User: How does this starting antibody Fv sit on its target, a DUF1652 domain-containing protein from Pseudomonas?

Target: MLSTLELRHLIESAFLPLSCECRIDPGGSLHAQIFEPVTGRVELLVTGIPASSLSGNLAITKLIGDIRHDLKATHERRGLQRIR

Starting design: VH: QVQLVQSGAEVKKPGASVKVSCKAFGYDLDYYAIHWVRQAPGQGLEWVGWILPLLDETNYAQKFQGRVTMTRDTSISTAYMELSRLRSDDTAVYYCARMIPKYLRADIWGQGTMVTVSS VL: DIQMTQSPSSVSASVGDRVTIACRASESISNSLNWYQQRPGKAPQLLIYAASKLESGVPSRFSGSGSGTDFTLTINSLQPEDFATYYCQQFSRNSLTFGGGTKLEIK

Backbone model:
């Protein structure tokens, strides 16, 4: 059984070199804030994920993939918005 | 008890490859990345790279790009580091260590594997 | 890569002494600095993380301070087991660098 600590460590490892602050609230929902560690700029905020839905490696891998997709889209929008 | 146990010492000739193993006990290898760090005789510590076993993802120090491969076999709780095209200056003790993602700190270390490269 | 410079490279001290070891980063790393102890013939062990936080089981005579580019490790009242080599380590941009080490020798 994956512990709360193991789940947080796995998720936080998946977004390096960005920092990730991952927590599970008393209601059992996972929240993750992904930010640039030097500047503190928040790159993405993920909220409201039921930790109970993250009981298997497949579910966890899918969540990580979805967050990474969103991060890539955020960076691409910022790059496209710049005037060259 | 949480520990990492590495394979035994190796002696290799220049041009050969070496594969060092690192077996995890007392925790699930999938959920923590593994650093590989080496130390040439009488020298300081040098980071080689890390692997995140669940995702089979790696990050190699630029110096080792193209020569190092990090893999794992989660069915036997074991991580591997393979270094190819060995040179005499690859002679070192190679450590594996469990990564804690915040600050990329290494909390549990293997005992080290001496790799000697000599003609 | 961020370069880490440790000083001194070696220091001789006696049991009971207070020793301070310095580590400087080539650019600001905030508090992303860890300290390791390596006794002769042994693997390194984590002492301090996030510049100042003691790892579980580390005696309180060890302390760390600093932020930005300048960091120190202080050992109050040296014990015989403290004679070892000490390394700082930074994390930034998914690349790790260690300082060159400070060897603490018995006088």
């Amino acid at each position: 059984m994956l512990s709360t600590l193991e789940l947080r460590h796995l998720i936080e490892s998946a977004f390096l070199p960005l920092s990730c602050e991952c927590r599970i609230d008393p209601g059992g929902s996972l929240h993750a804030q992904i930010f640039e560690p030097v500047t503190g700029r928040v790159e993405l905020l993920v909220t409201g994920i039921p930790a109970s839905s993250l009981s298997g490696n497949l579910a966890i891998t899918k969540l990580i993939g979805d967050i990474r997709h969103d991060l890539k889209a955020t960076h691409e929008r910022r790059g496209l918005q710049r005037i060259r | 008890q949480v520990q990492l146990v590495q394979s035994g010492a190796e002696v290799k000739k220049p041009g050969a490859s070496v594969k060092v193993s690192c077996k995890a006990f007392g925790y699930d290898l999938d959920y923590y990345a593994i650093h590989w760090v080496r130390q040439a005789p009488g020298q300081g510590l040098e980071w080689v790279g890390w692997i995140l076993p669940l995702l089979d993802e790696t990050n190699y120090a630029q110096k080792f790009q193209g020569r190092v491969t990090m893999t794992r076999d989660t069915s036997i709780s074991t991580a591997y580091m393979e270094l190819s095209r060995l040179r005499s200056d690859d002679t070192a003790v190679y450590y594996c260590a469990r990564m804690i993602p915040k600050y990329l700190r290494a909390d549990i270390w293997g005992q080290g594997t001496m790799v000697t490269v000599s003609s | 890569d961020i370069q880490m410079t440790q000083s001194p490279s070696s220091v001789s001290a006696s049991v009971g002494d207070r020793v301070t070891i310095a580590c400087r980063a080539s650019e600001s790393i905030s508090n992303s600095l860890n300290w390791y102890q390596q006794r002769p013939g042994k693997a390194p062990q984590l002492l301090i993380y996030a510049a100042s936080k003691l790892e579980s089981g580390v005696p309180s005579r060890f302390s760390g301070s600093g932020s930005g580019t300048d960091f120190t490790l202080t050992i109050n009242s040296l014990q015989p087991e403290d004679f070892a080599t000490y390394y700082c380590q930074q994390f930034s941009r998914n690349s790790l660098t260690f300082g060159g080490g400070t060897k603490l020798e018995i006088k």

Expert: Every structure and binding outcome here is a computed prediction, not a measurement. Numbering runs sequentially along each chain, without an antibody scheme.

The Fv covers a largely helical patch. In CDR-H1, heavy-chain Y31 rests against target L2, E6 and L10, and both it and heavy-chain D30 hydrogen-bond to target N57. In CDR-H2, heavy-chain L52, L54 and L55 spread over target L10, S13, N57, T61 and I64, while heavy-chain E57 forms a salt bridge with target R68.

In CDR-H3, heavy-chain P101 lies against target H9, E12 and S13, and heavy-chain K102 pairs with target E21. Heavy-chain W50, M99 and L104 and light-chain F91 gather around L16, in a target loop.

User: With heavy-chain M99A, would the complex be more or less stable?

Expert: Less stable, by prediction. M99 contacts target L16, and alanine probably cannot supply that hydrophobic cover, though the variant's placement is uncertain. The starting design remains the incumbent, the best so far.

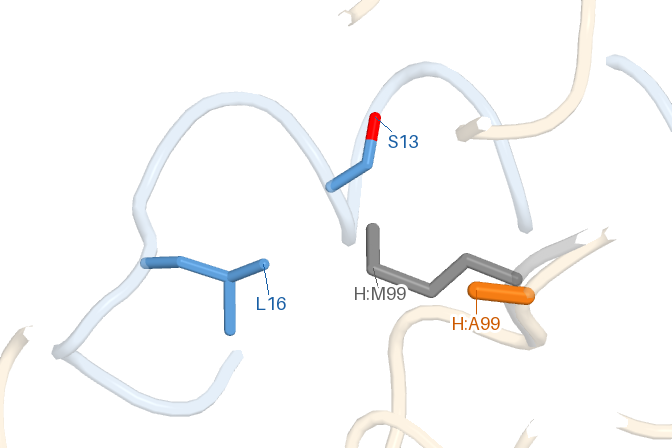
Heavy-chain M99A near target S13 and L16, with the old side chain gray, the new one orange and target residues blue. Throughout, dashed lines are the polar contacts of just the one model drawn; the discussion ignores those that don't recur across predictions.

User: Should I expect heavy-chain D30S/Y32N/P101G with light-chain N94P to boost binding?

Expert: No, expect a decline. Heavy-chain D30 and Y32 hydrogen-bond to target N57 and H9, respectively, P101 meets the target helix, and light-chain N94 touches target P17. The new contacts cannot be placed reliably, and no single substitution can be blamed.

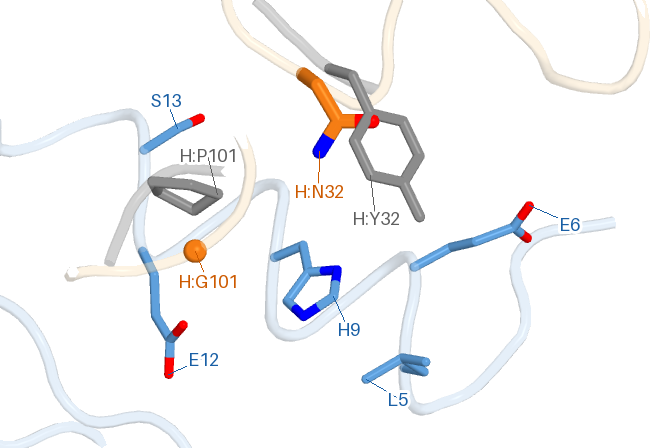
Heavy-chain P101G and Y32N beside target E6, H9, E12 and S13.

User: Does heavy-chain Y32S/L104Y hurt binding?

Expert: No, it is predicted to help greatly, and this variant becomes the incumbent. S32 gives up the tyrosine's hydrogen bond and packing with target H9, keeping no consistent contact. Y104 lies against target L16, as the leucine does. A broad ring may cover L16 better, or serine may relieve crowding, but the paired change cannot separate these possibilities.

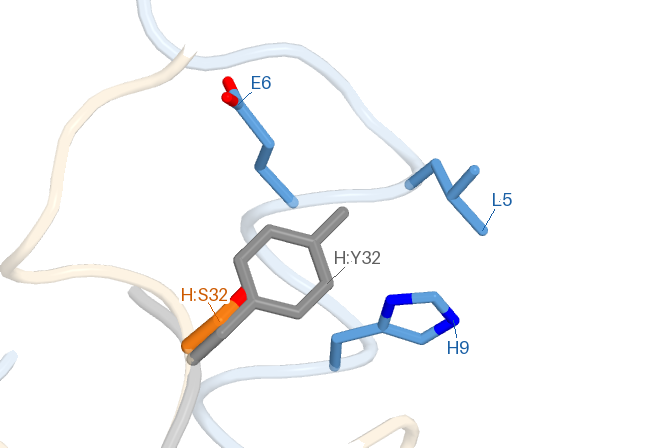
Heavy-chain Y32S near target L5, E6 and H9.

User: Before I order heavy-chain Y31F/Y104F, does it hurt binding?

Expert: Yes, predicted binding suffers badly against the new incumbent. Both rings lose their hydroxyl. That could cost Y31 its hydrogen bond to target N57 or alter how residue 104 meets target L16, but there is no dependable structure to decide.

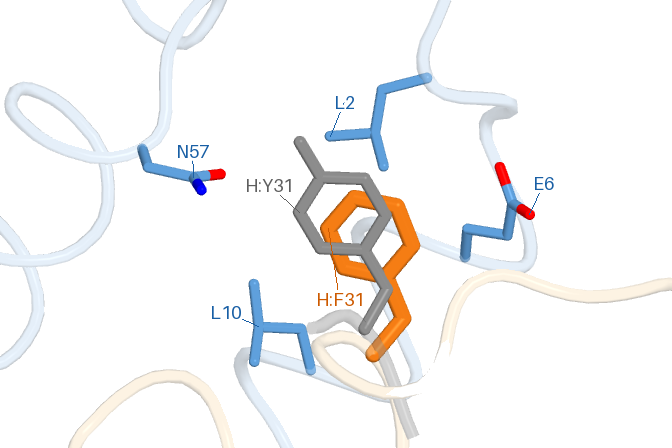
Heavy-chain Y31F among target L2, E6, L10 and N57.

User: Weaker or stronger: the incumbent with heavy-chain D28T/E57D/P101G/Y104M?

Expert: Much weaker, as modelled. In the incumbent, D28 grazes target E6, E57 pairs with target R68, P101 meets the helix and Y104 covers target L16. A shorter aspartate might strain the salt bridge, but the geometry is unresolved and any of these substitutions could contribute.

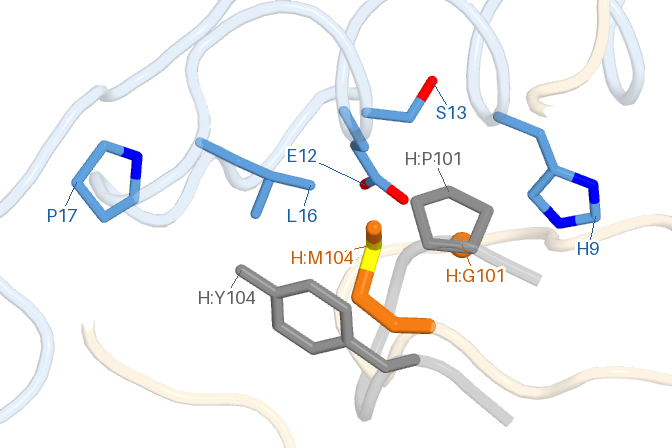
Heavy-chain P101G and Y104M with target H9, E12, S13, L16 and P17.

User: Would heavy-chain Y104M alone make the complex more or less stable?

Expert: Far less stable, in the prediction. Methionine still reaches target L16, and light-chain F91 even gains contact with target P17, so the contacts alone do not explain the loss. Perhaps a flexible chain fills this space less well than tyrosine's rigid, hydroxyl-bearing ring.

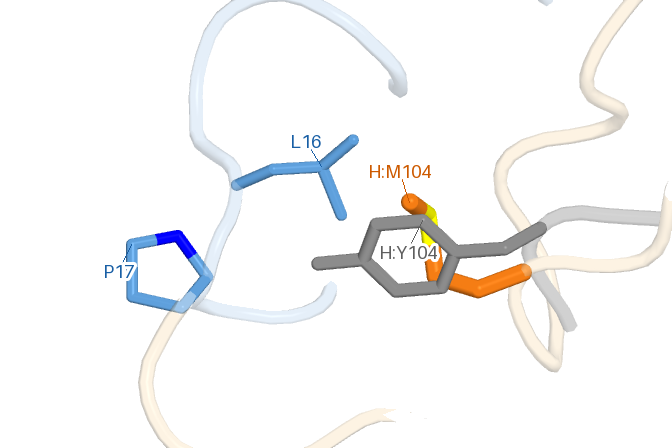
Heavy-chain Y104M beside target L16 and P17.

User: Should I expect a boost from heavy-chain P101G/Y104M?

Expert: No, expect a steep decline. The rings facing target H9, E12, S13 and L16 are removed, and no clear binding arrangement emerges. Since Y104M is costly alone, this says little about the glycine.

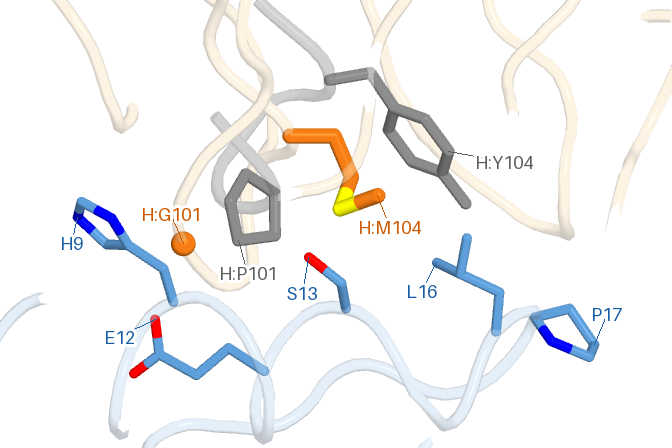
Heavy-chain P101G/Y104M facing target H9, E12, S13, L16 and P17.

User: Does heavy-chain M99V/I100H/P101M/Y104W hurt binding?

Expert: Yes, it is predicted to hurt severely. This rewrites much of CDR-H3, where M99 now only brushes target S13 and L16, I100 and P101 lean on target H9, and Y104 covers L16. The new side chains may reshape the loop, but their contacts are uncertain.

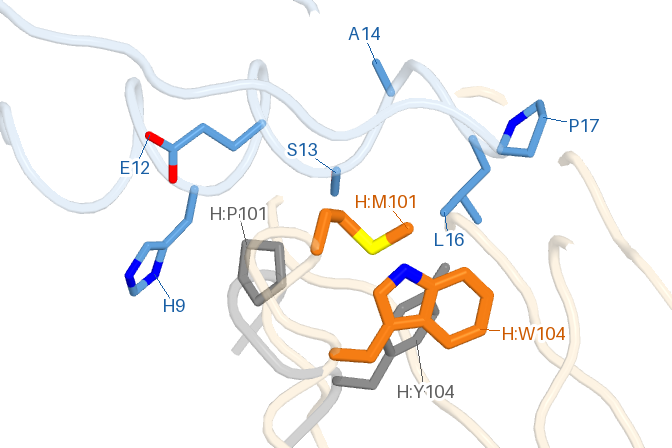
Heavy-chain P101M and Y104W near target H9, E12, S13 and L16.

User: Before heavy-chain D28T goes on the order sheet, does it hurt binding?

Expert: No, it helps predicted binding and joins Y32S/L104Y in the incumbent. Aspartate and threonine both make only glancing contact with target E6. Removing a negative charge near that glutamate plausibly eases repulsion.

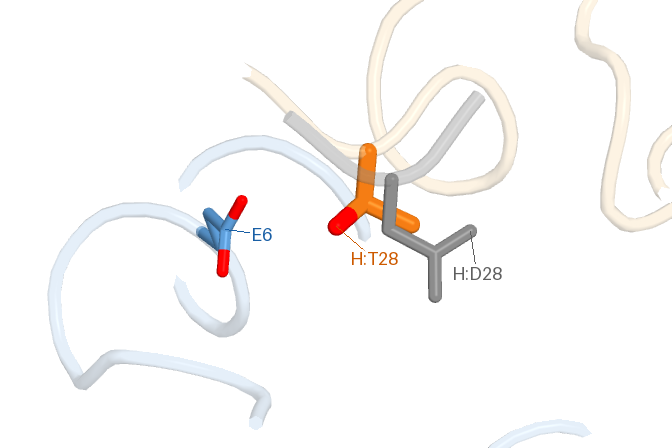
Heavy-chain D28T beside target E6.

User: Weaker or stronger with heavy-chain I100L?

Expert: Weaker, by prediction, so I100 stays. Isoleucine sits against target H9, whereas leucine scarcely reaches it. The two are the same size, which suggests that where the side chain branches matters here.

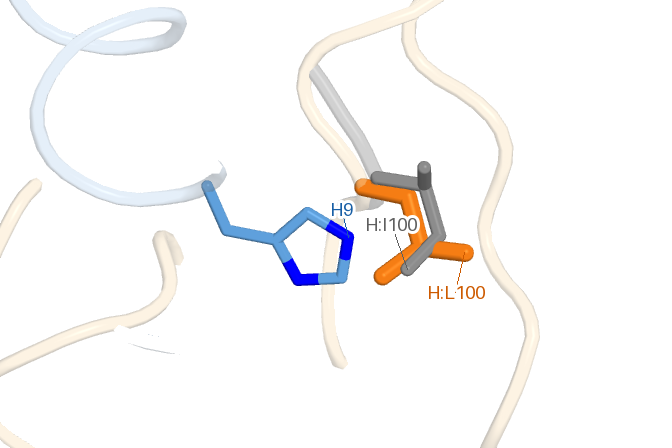
Heavy-chain I100L beside target H9.

User: If heavy-chain Y104M and light-chain S32Y go in, is the complex more or less stable?

Expert: Much less stable, as computed. Heavy-chain M104 keeps contact with target L16. Light-chain S32 has no lasting contact, while its replacement hydrogen-bonds to target S19 and rests on target P37. Those additions apparently cannot offset Y104M.

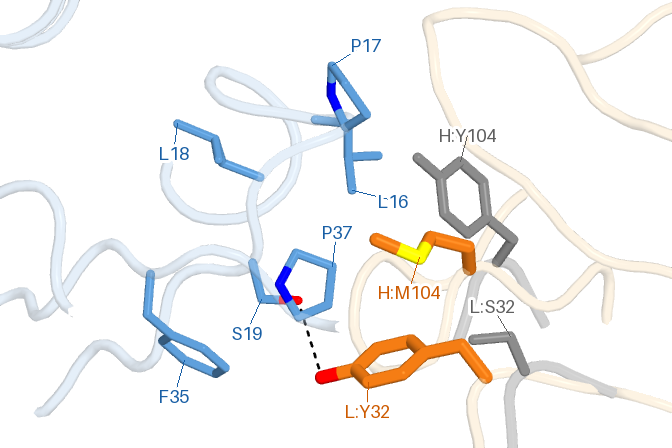
Heavy-chain Y104M and light-chain S32Y near target L16, P17, S19 and P37.

User: Is heavy-chain D30I/Y104W likely to boost binding?

Expert: No, expect a large drop. D30 lightly touches target L10 and N57 in the incumbent, and isoleucine removes its polarity. Tryptophan may be too bulky beside target L16, but without a trustworthy structure or separate variants, the cause stays open.

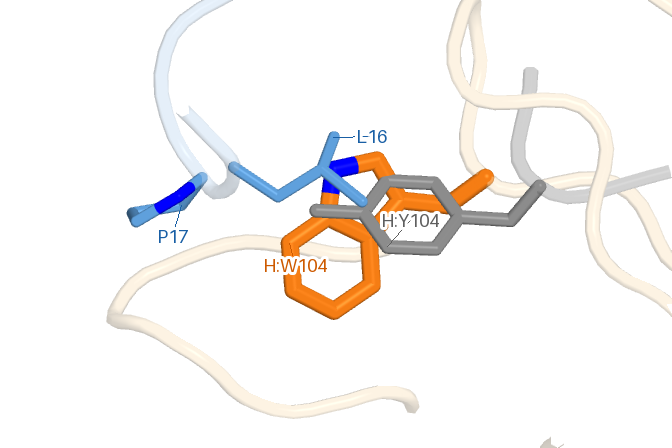
Heavy-chain Y104W beside target L16 and P17.

User: Does heavy-chain P101G hurt on its own?

Expert: Yes, predicted binding falls sharply. Proline fits against target H9, E12 and S13 while restricting the CDR-H3 backbone. The glycine variant cannot be positioned with confidence, and probably loses both that surface and that stiffness.

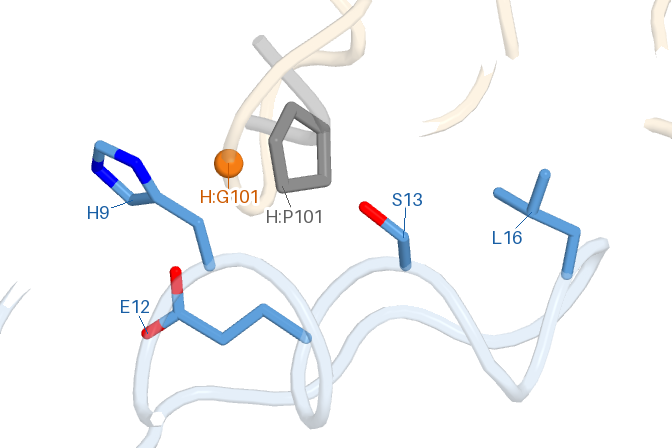
Heavy-chain P101G with target H9, E12, S13 and L16.

User: Before I order heavy-chain L52Y/P101L, would binding suffer?

Expert: Yes, heavily, according to the prediction. L52 and P101 both contact target S13, so larger residues could crowd the helix, and leucine also lacks proline's backbone constraint. The new contacts are unknown, and the two effects cannot be separated.

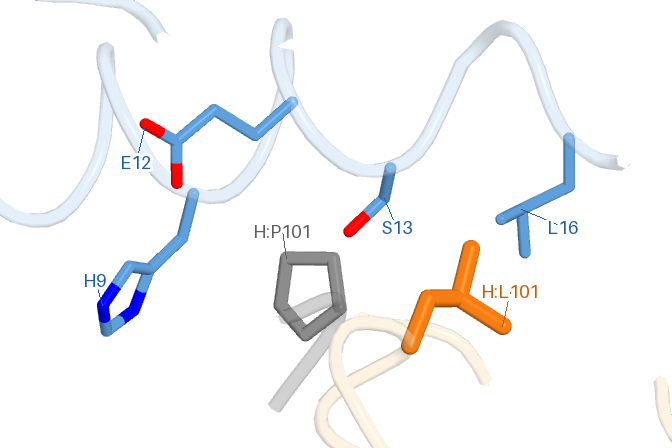
Heavy-chain P101L with target H9, E12, S13 and L16.

User: Weaker or stronger: heavy-chain A33L/K102R with light-chain S32Y/N94G?

Expert: Stronger, as modelled, making this the incumbent. Heavy-chain R102 trades lysine's salt bridge with target E21 for one with E12, lies against both glutamates and hydrogen-bonds to the backbone of target C22. Arginine's broad charged tip suits such a network, although it comes near the positive target R8.

Heavy-chain L33 skims target S13 and L16, and light-chain Y32 rests on target P37, where neither original residue makes steady contact. Light-chain G94 keeps only a trace of the contact with target P17. Elsewhere, heavy-chain T28 gains a hydrogen bond to target E6. The improvement belongs to the combination.

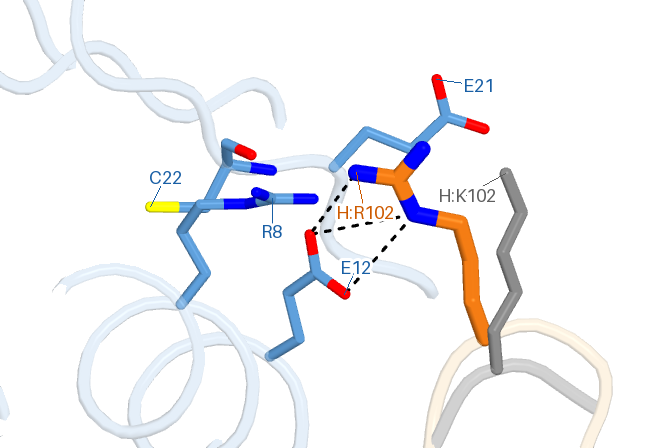
Heavy-chain K102R among target R8, E12, E21 and C22.

User: Which design is best overall?

Expert: The one carrying heavy-chain D28T/Y32S/A33L/K102R/L104Y and light-chain S32Y/N94G. Its predicted binding is far better than the starting design's, and its interface is modelled with confidence.

Final design: VH: QVQLVQSGAEVKKPGASVKVSCKAFGYTLDYSLIHWVRQAPGQGLEWVGWILPLLDETNYAQKFQGRVTMTRDTSISTAYMELSRLRSDDTAVYYCARMIPRYYRADIWGQGTMVTVSS VL: DIQMTQSPSSVSASVGDRVTIACRASESISNYLNWYQQRPGKAPQLLIYAASKLESGVPSRFSGSGSGTDFTLTINSLQPEDFATYYCQQFSRGSLTFGGGTKLEIK

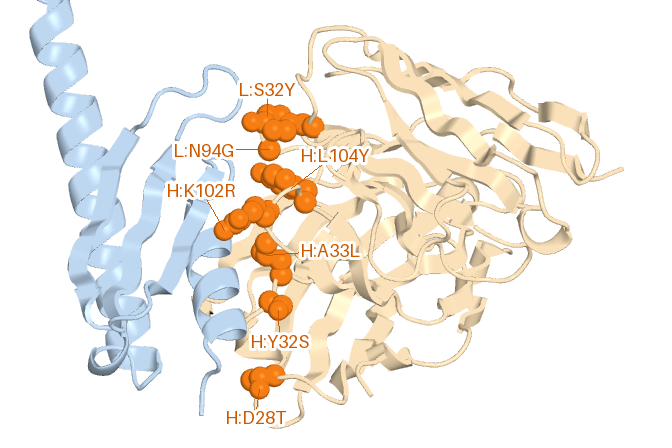
The final complex, with the target pale blue, the binder pale orange and side chains that differ from the start as orange spheres.

User: What does this target want from a binder?

Expert: The predictions favor a CDR-H3 with isoleucine at heavy-chain 100 against target H9, proline at 101 against H9 and E12, and tyrosine at 104 over L16. They also prefer neutral threonine to aspartate at heavy-chain 28, near target E6. Single substitutions support each of these choices.

Other positions carry the modelled interface without being tested alone. Heavy-chain Y31 provides a ring and a hydrogen bond to target N57, the leucines at heavy-chain 52, 54 and 55 cover the helices, and light-chain Y32 sets a ring against target P37. Acidic heavy-chain E57 and basic R102 complement target R68 and E12, respectively.

The predictions argue against heavy-chain M99A, I100L and especially P101G and Y104M. Phenylalanine or tryptophan at heavy-chain 104, and larger residues at 101, also warrant caution, though they appear only in losing combinations.